Biochemist: The target is a UspA domain-containing protein from Beggiatoa: MTREKMITNILVAIDGSEHALKAFDLACDFAVKYAAQITAIYVIENFEIPPELRHFAEVEHLSTDAYTLHYKVISENVTSKAKKLALEKGVSDLKTIILEGNPAHKILEFAENNAIDTIIMGSRGLGTFKGFIQGSVSNKVSHLARCTCISVK
The starting minibinder is: SAAETIAAVRRHLRKAKAAVDAGSVEEGEEVLRLFEELEARSPPKERKFVRHIKRILRHVFATMKEMAADQ

Structural biologist: Every structure and binding effect here is a computed prediction, presumably a reasonable guess but not a measurement.

Biochemist: The first design changes binder lysine 45 to leucine, glutamate 46 to leucine, histidine 52 to methionine and arginine 55 to serine. What happens?

Structural biologist: All lie in helix 3. Lys45 meets target Glu52, Glu46 grazes target Leu53, His52 touches target Asn46 and Phe47, and Arg55 has no consistent partner. Predicted affinity rises, and this becomes the parent. Both leucines rest against target Leu53, and Met52 and Ser55 against Phe47. Covering these hydrophobic residues probably helps, though no single substitution can be credited.

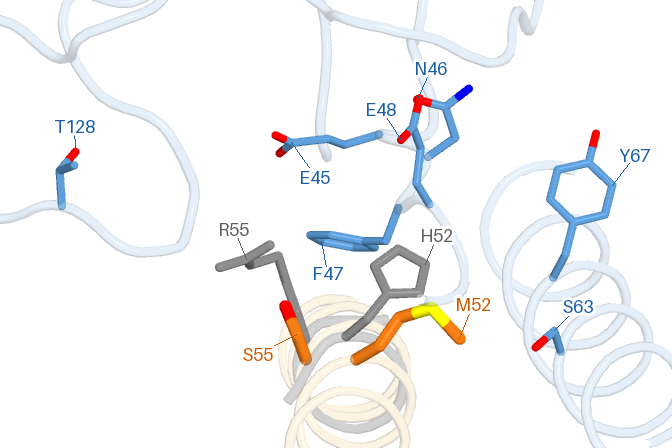
Histidine 52 to methionine and arginine 55 to serine, with old side chains gray, new ones orange, and target residues, including Asn46 and Phe47, blue. Only one of the repeated predictions is pictured each time, with dashes for its possible hydrogen bonds; a bond that most other predictions lack is treated as absent in the text.

Biochemist: What about isoleucine 6 to valine, valine 9 to phenylalanine, leucine 13 to phenylalanine and valine 20 to methionine?

Structural biologist: These helix 1 residues cover target Phe56, Glu58, Leu62, Ala66, Leu69 and Val73. The design scores far below the parent and cannot be placed reliably. Three larger side chains may overcrowd this face.

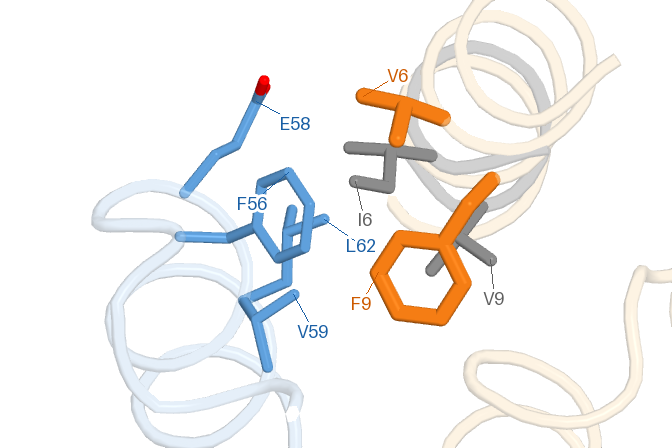
Isoleucine 6 to valine and valine 9 to phenylalanine, overlaid on the parent's pose near target Phe56 and Leu62.

Biochemist: And methionine 52 to histidine, serine 55 to arginine, histidine 59 to serine and valine 60 to isoleucine?

Structural biologist: Met52 and Ser55 touch target Phe47, His59 and Val60 meet target His70, and Val60 also reaches Val73. Predicted affinity holds steady. Arg55 forms a salt bridge with target Glu45, Ser59 hydrogen-bonds to target Tyr42 and His70, and Ile60 adds target Leu69. Since positions 52 and 55 revert, their earlier substitutions may matter little, unless the other changes compensate.

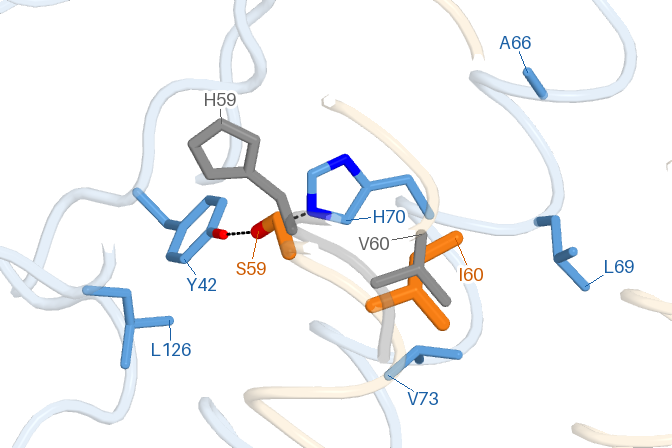
Valine 60 to isoleucine and histidine 59 to serine, near target Tyr42, Leu69 and His70.

Biochemist: What does valine 60 to phenylalanine do?

Structural biologist: Val60 sits against target His70 and Val73. The design scores level with the parent. The ring reaches target Leu69, but binder Ile56 loses His70, perhaps an even trade.

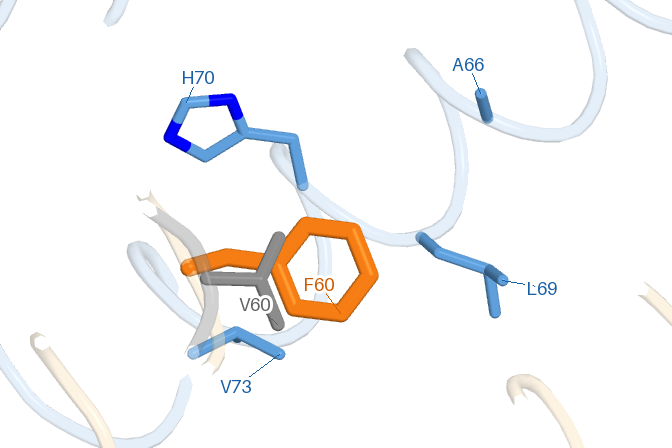
Valine 60 to phenylalanine, beside target Leu69, His70 and Val73.

Biochemist: How about leucine 13 to tyrosine, isoleucine 53 to arginine, leucine 57 to alanine and aspartate 70 to lysine?

Structural biologist: Leu13 contacts target Leu62 and Ala66, which Ile53 grazes. Leu57 brushes target Leu69, and Asp70, in a loop, pairs with target Lys81. Predicted affinity falls sharply, leaving no trustworthy binding arrangement. Putting charge among hydrophobic residues and reversing a salt-bridge partner's charge could both contribute.

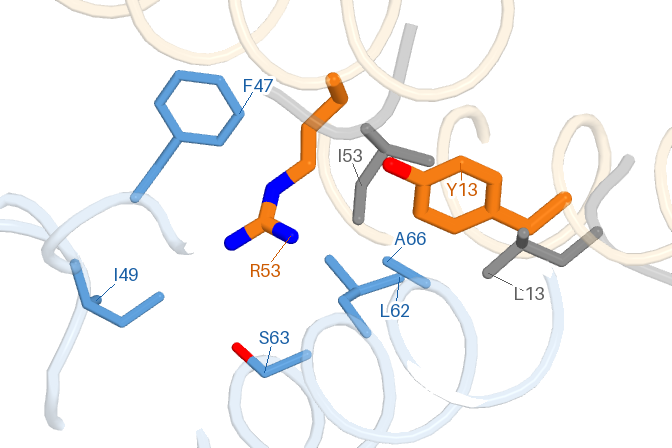
Leucine 13 to tyrosine and isoleucine 53 to arginine, near target Leu62 and Ala66.

Biochemist: And valine 9 to tyrosine, phenylalanine 49 to isoleucine, methionine 52 to arginine and aspartate 70 to asparagine?

Structural biologist: On the target, Val9 touches Leu62, Phe49 spans Leu53, Val59 and Leu62, Met52 meets Phe47, and Asp70 pairs with Lys81. This design greatly underperforms in silico. Ile49 keeps only Leu53 and the Lys81 salt bridge disappears, losses that may outweigh Arg52's new bridge to target Glu45.

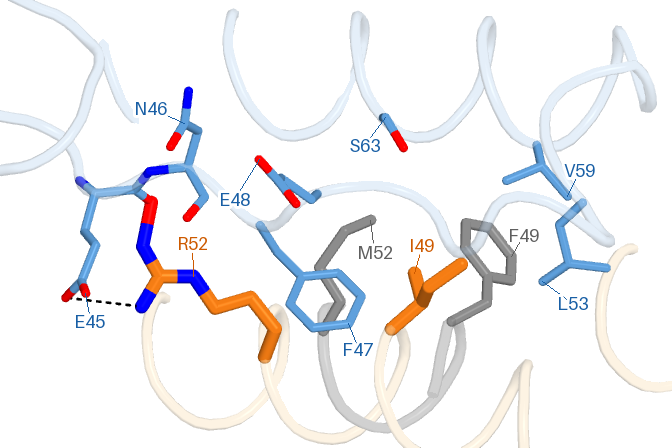
Phenylalanine 49 to isoleucine and methionine 52 to arginine, near target Glu45, Phe47 and Leu53.

Biochemist: What about leucine 13 to isoleucine?

Structural biologist: Leu13 lies against target Leu62 and Ala66. Predicted affinity is essentially unchanged. Ile13 keeps only Leu62, which binder Phe49 loses, so this patch seems to tolerate slightly looser packing.

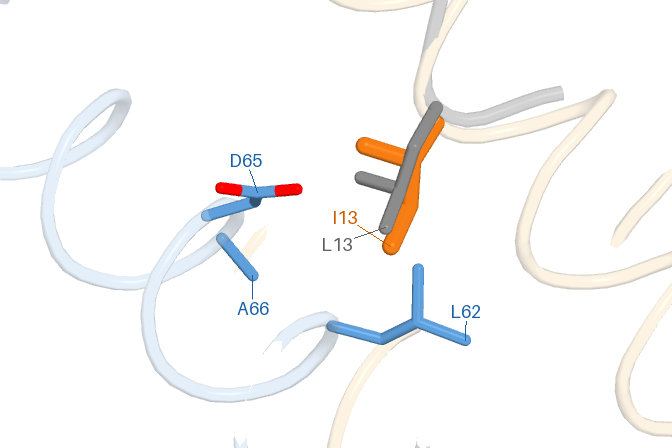
Leucine 13 to isoleucine, beside target Leu62 and Ala66.

Biochemist: And leucine 13 to methionine, phenylalanine 49 to tyrosine, histidine 59 to aspartate and valine 60 to isoleucine?

Structural biologist: Leu13 and Phe49 share target Leu62, while His59 and Val60 share target His70. The design ties with the parent in silico. Met13 shifts toward target Asp65, Tyr49 hydrogen-bonds to target Val59's backbone, Asp59 largely releases His70, and Ile60 adds target Leu69. Gains and losses may cancel.

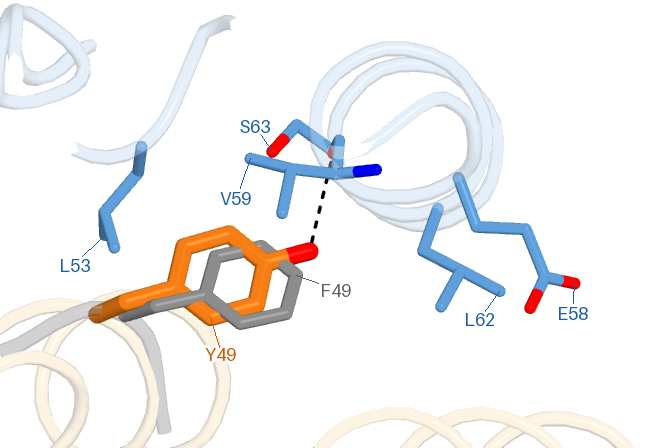
Phenylalanine 49 to tyrosine, among target Leu53, Val59 and Leu62.

Biochemist: What follows from arginine 10 to tyrosine, alanine 16 to isoleucine, phenylalanine 49 to arginine and valine 60 to threonine?

Structural biologist: Arg10 pairs with target Glu58, Ala16 grazes target Leu69, Phe49 covers the target's Leu53 patch, and Val60 meets target His70 and Val73. The design is far inferior by the score, and its placement is uncertain. Removing a salt bridge and putting arginine on a hydrophobic patch are plausible causes.

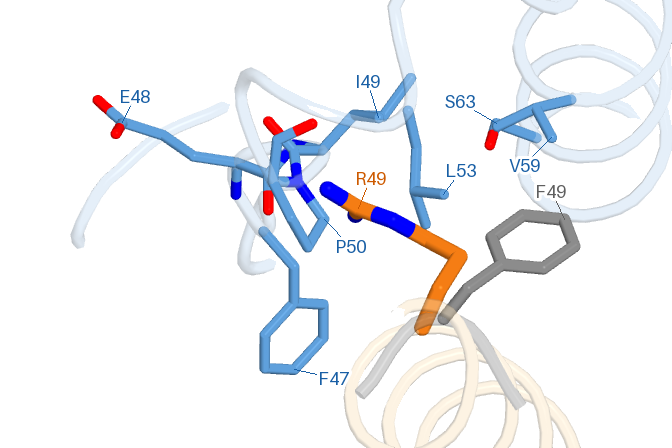
Phenylalanine 49 to arginine, overlaid on the parent's pose near target Leu53 and Val59.

Biochemist: What about methionine 67 to tryptophan?

Structural biologist: Met67, at the end of helix 3, touches target Gly16, Asn77 and Lys81. This design outperforms the parent in silico and replaces it. Trp67 nestles among target Ile14, Gly16, Ala20, Leu21, Phe24, Val78, Lys81 and Ala82, hydrogen-bonding to the backbone of Gly16 and Ser17. The indole, a broad ring with a hydrogen-bond donor, apparently fills a mostly hydrophobic pocket that methionine only borders.

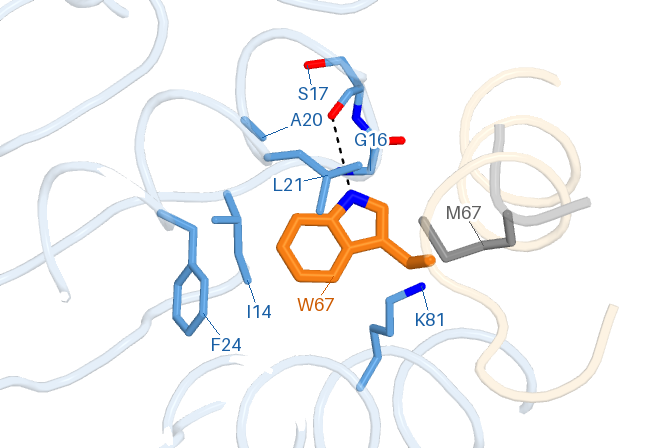
Methionine 67 to tryptophan, among target Ile14, Gly16, Leu21 and Phe24.

Biochemist: And alanine 2 to glutamate?

Structural biologist: Ala2, early in helix 1, rests on target Phe56. The design scores about the same as its new parent. Glu2 only skims that ring, suggesting a peripheral contact.

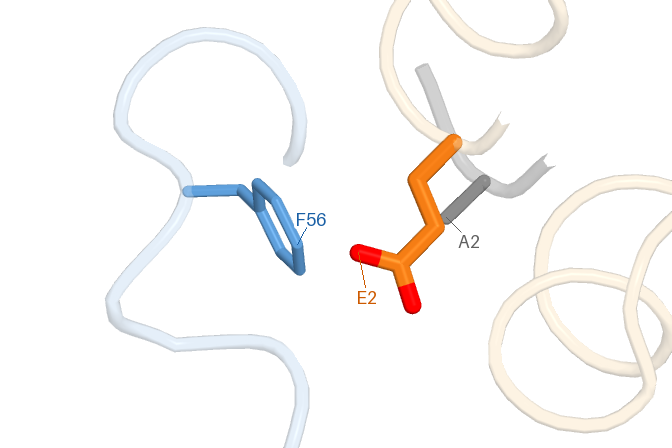
Alanine 2 to glutamate, beside target Phe56.

Biochemist: How does valine 60 to tyrosine fare?

Structural biologist: Val60 contacts target His70 and Val73. Predicted affinity falls steeply. Tyr60 keeps both partners, but binder Thr63 loses Val73 and Trp67 loses target Ala20. These shifts hardly explain so large a drop. Phenylalanine is tolerated in the earlier parent, so the hydroxyl, or a ring combined with Trp67, may be responsible.

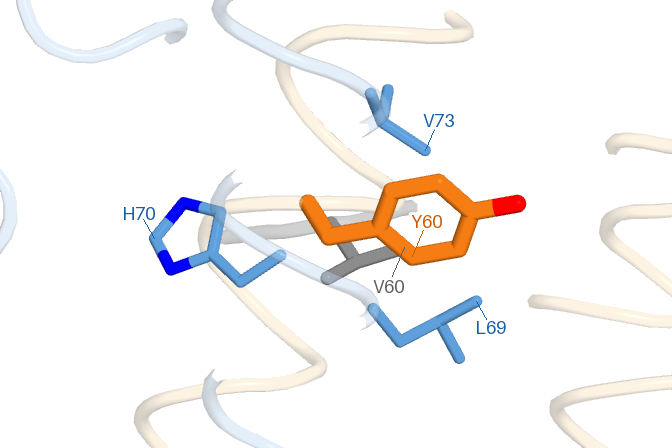
Valine 60 to tyrosine, beside target His70 and Val73.

Biochemist: And alanine 16 to leucine?

Structural biologist: Ala16, in helix 1, scarcely reaches target Leu69. The design scores below the parent. Leu16 makes fuller contact with Leu69, so the contacts leave this unexplained, though its bulk may hinder close seating of the helices.

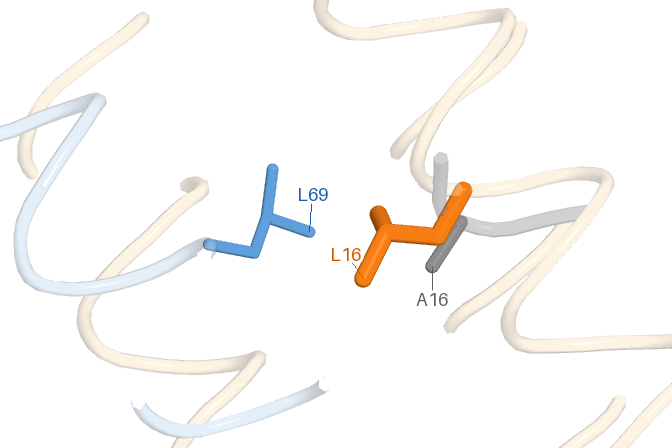
Alanine 16 to leucine, beside target Leu69.

Biochemist: What does phenylalanine 49 to tyrosine do alone?

Structural biologist: Phe49 covers target Leu53, Val59 and Leu62. Predicted affinity barely moves. Tyr49 loses Leu62 but hydrogen-bonds to target Ser63 and Val59's backbone. Those bonds may merely repay the lost packing and the cost of stripping water from the hydroxyl.

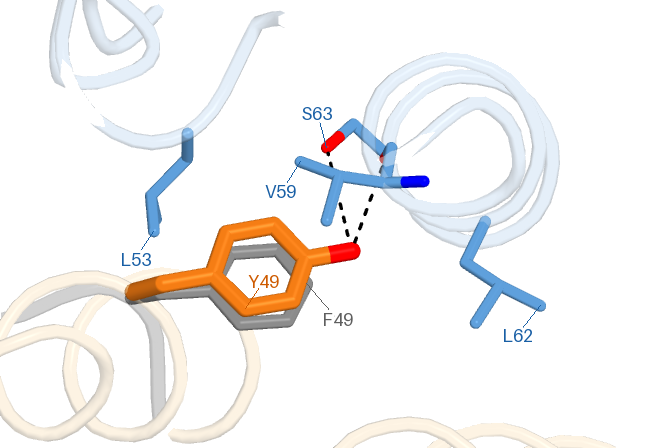
Phenylalanine 49 to tyrosine, near target Leu53, Val59 and Ser63.

Biochemist: And arginine 10 to lysine, alanine 16 to serine, leucine 46 to threonine and glutamate 66 to arginine?

Structural biologist: Arg10 pairs with target Glu58, Ala16 grazes target Leu69, Leu46 touches target Leu53, and Glu66 sits near the target's similarly charged Glu18. The design is equivalent by the score. Lys10 preserves the salt bridge, Ser16 still grazes, Thr46 loosens its contact, and Arg66 meets target Gly16, Ser17, Glu18 and Leu21. Any relief from repulsion may be offset by lost packing.

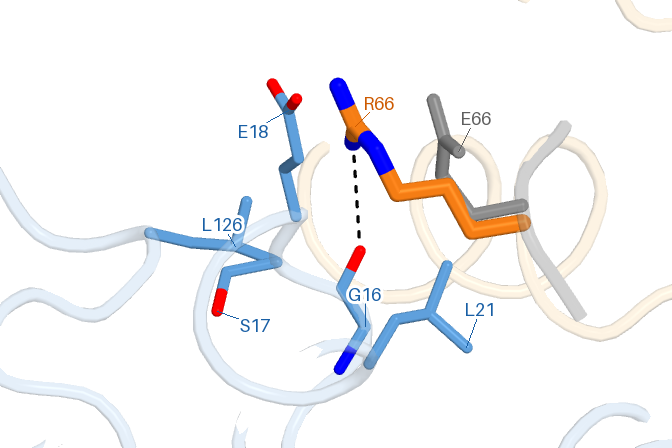
Glutamate 66 to arginine, near target Gly16, Glu18 and Leu21.

Biochemist: What about leucine 46 to glutamate?

Structural biologist: Leu46 leans on target Leu53. This reversion matches the parent in silico. Glu46 hardly reaches Leu53, so that contact appears dispensable. Leu45 may therefore account for the first design's gain, but no design isolates it.

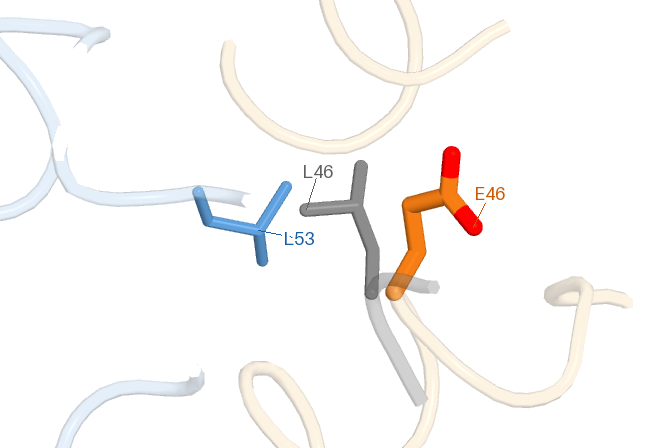
Leucine 46 to glutamate, beside target Leu53.

Biochemist: Which design is best overall?

Structural biologist: The one carrying Leu45, Leu46, Met52, Ser55 and Trp67, which scores far above the start and has a confidently predicted interface: SAAETIAAVRRHLRKAKAAVDAGSVEEGEEVLRLFEELEARSPPLLRKFVRMIKSILRHVFATMKEWAADQ

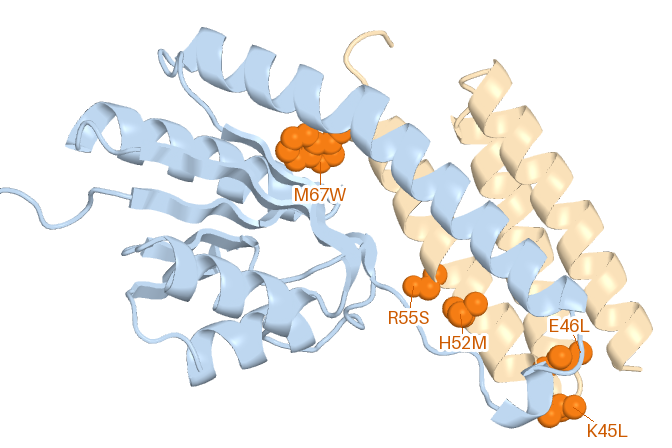
The final complex, with the target pale blue, the binder pale orange and side chains differing from the start as orange spheres.

Biochemist: So what does this target want from a binder?

Structural biologist: The predictions favor a largely hydrophobic face on helices 1 and 3. The clearest preference is tryptophan at 67, in the pocket around target Leu21 and Phe24. Position 49 suits phenylalanine or tyrosine against target Leu53 and Val59, with leucine at 45 possibly helping. Aliphatic residues at 6, 9, 13, 20, 53, 56 and 60 cover the target from Phe56 to Val73, while a positive residue at 10 complements target Glu58. Positions 2 and 46 are forgiving.

The predictions disfavor leucine at 16 and tyrosine at 60. Less certainly, because these substitutions come in groups, they also argue against crowding helix 1, placing arginine at 49 or 53, and giving up binder Asp70.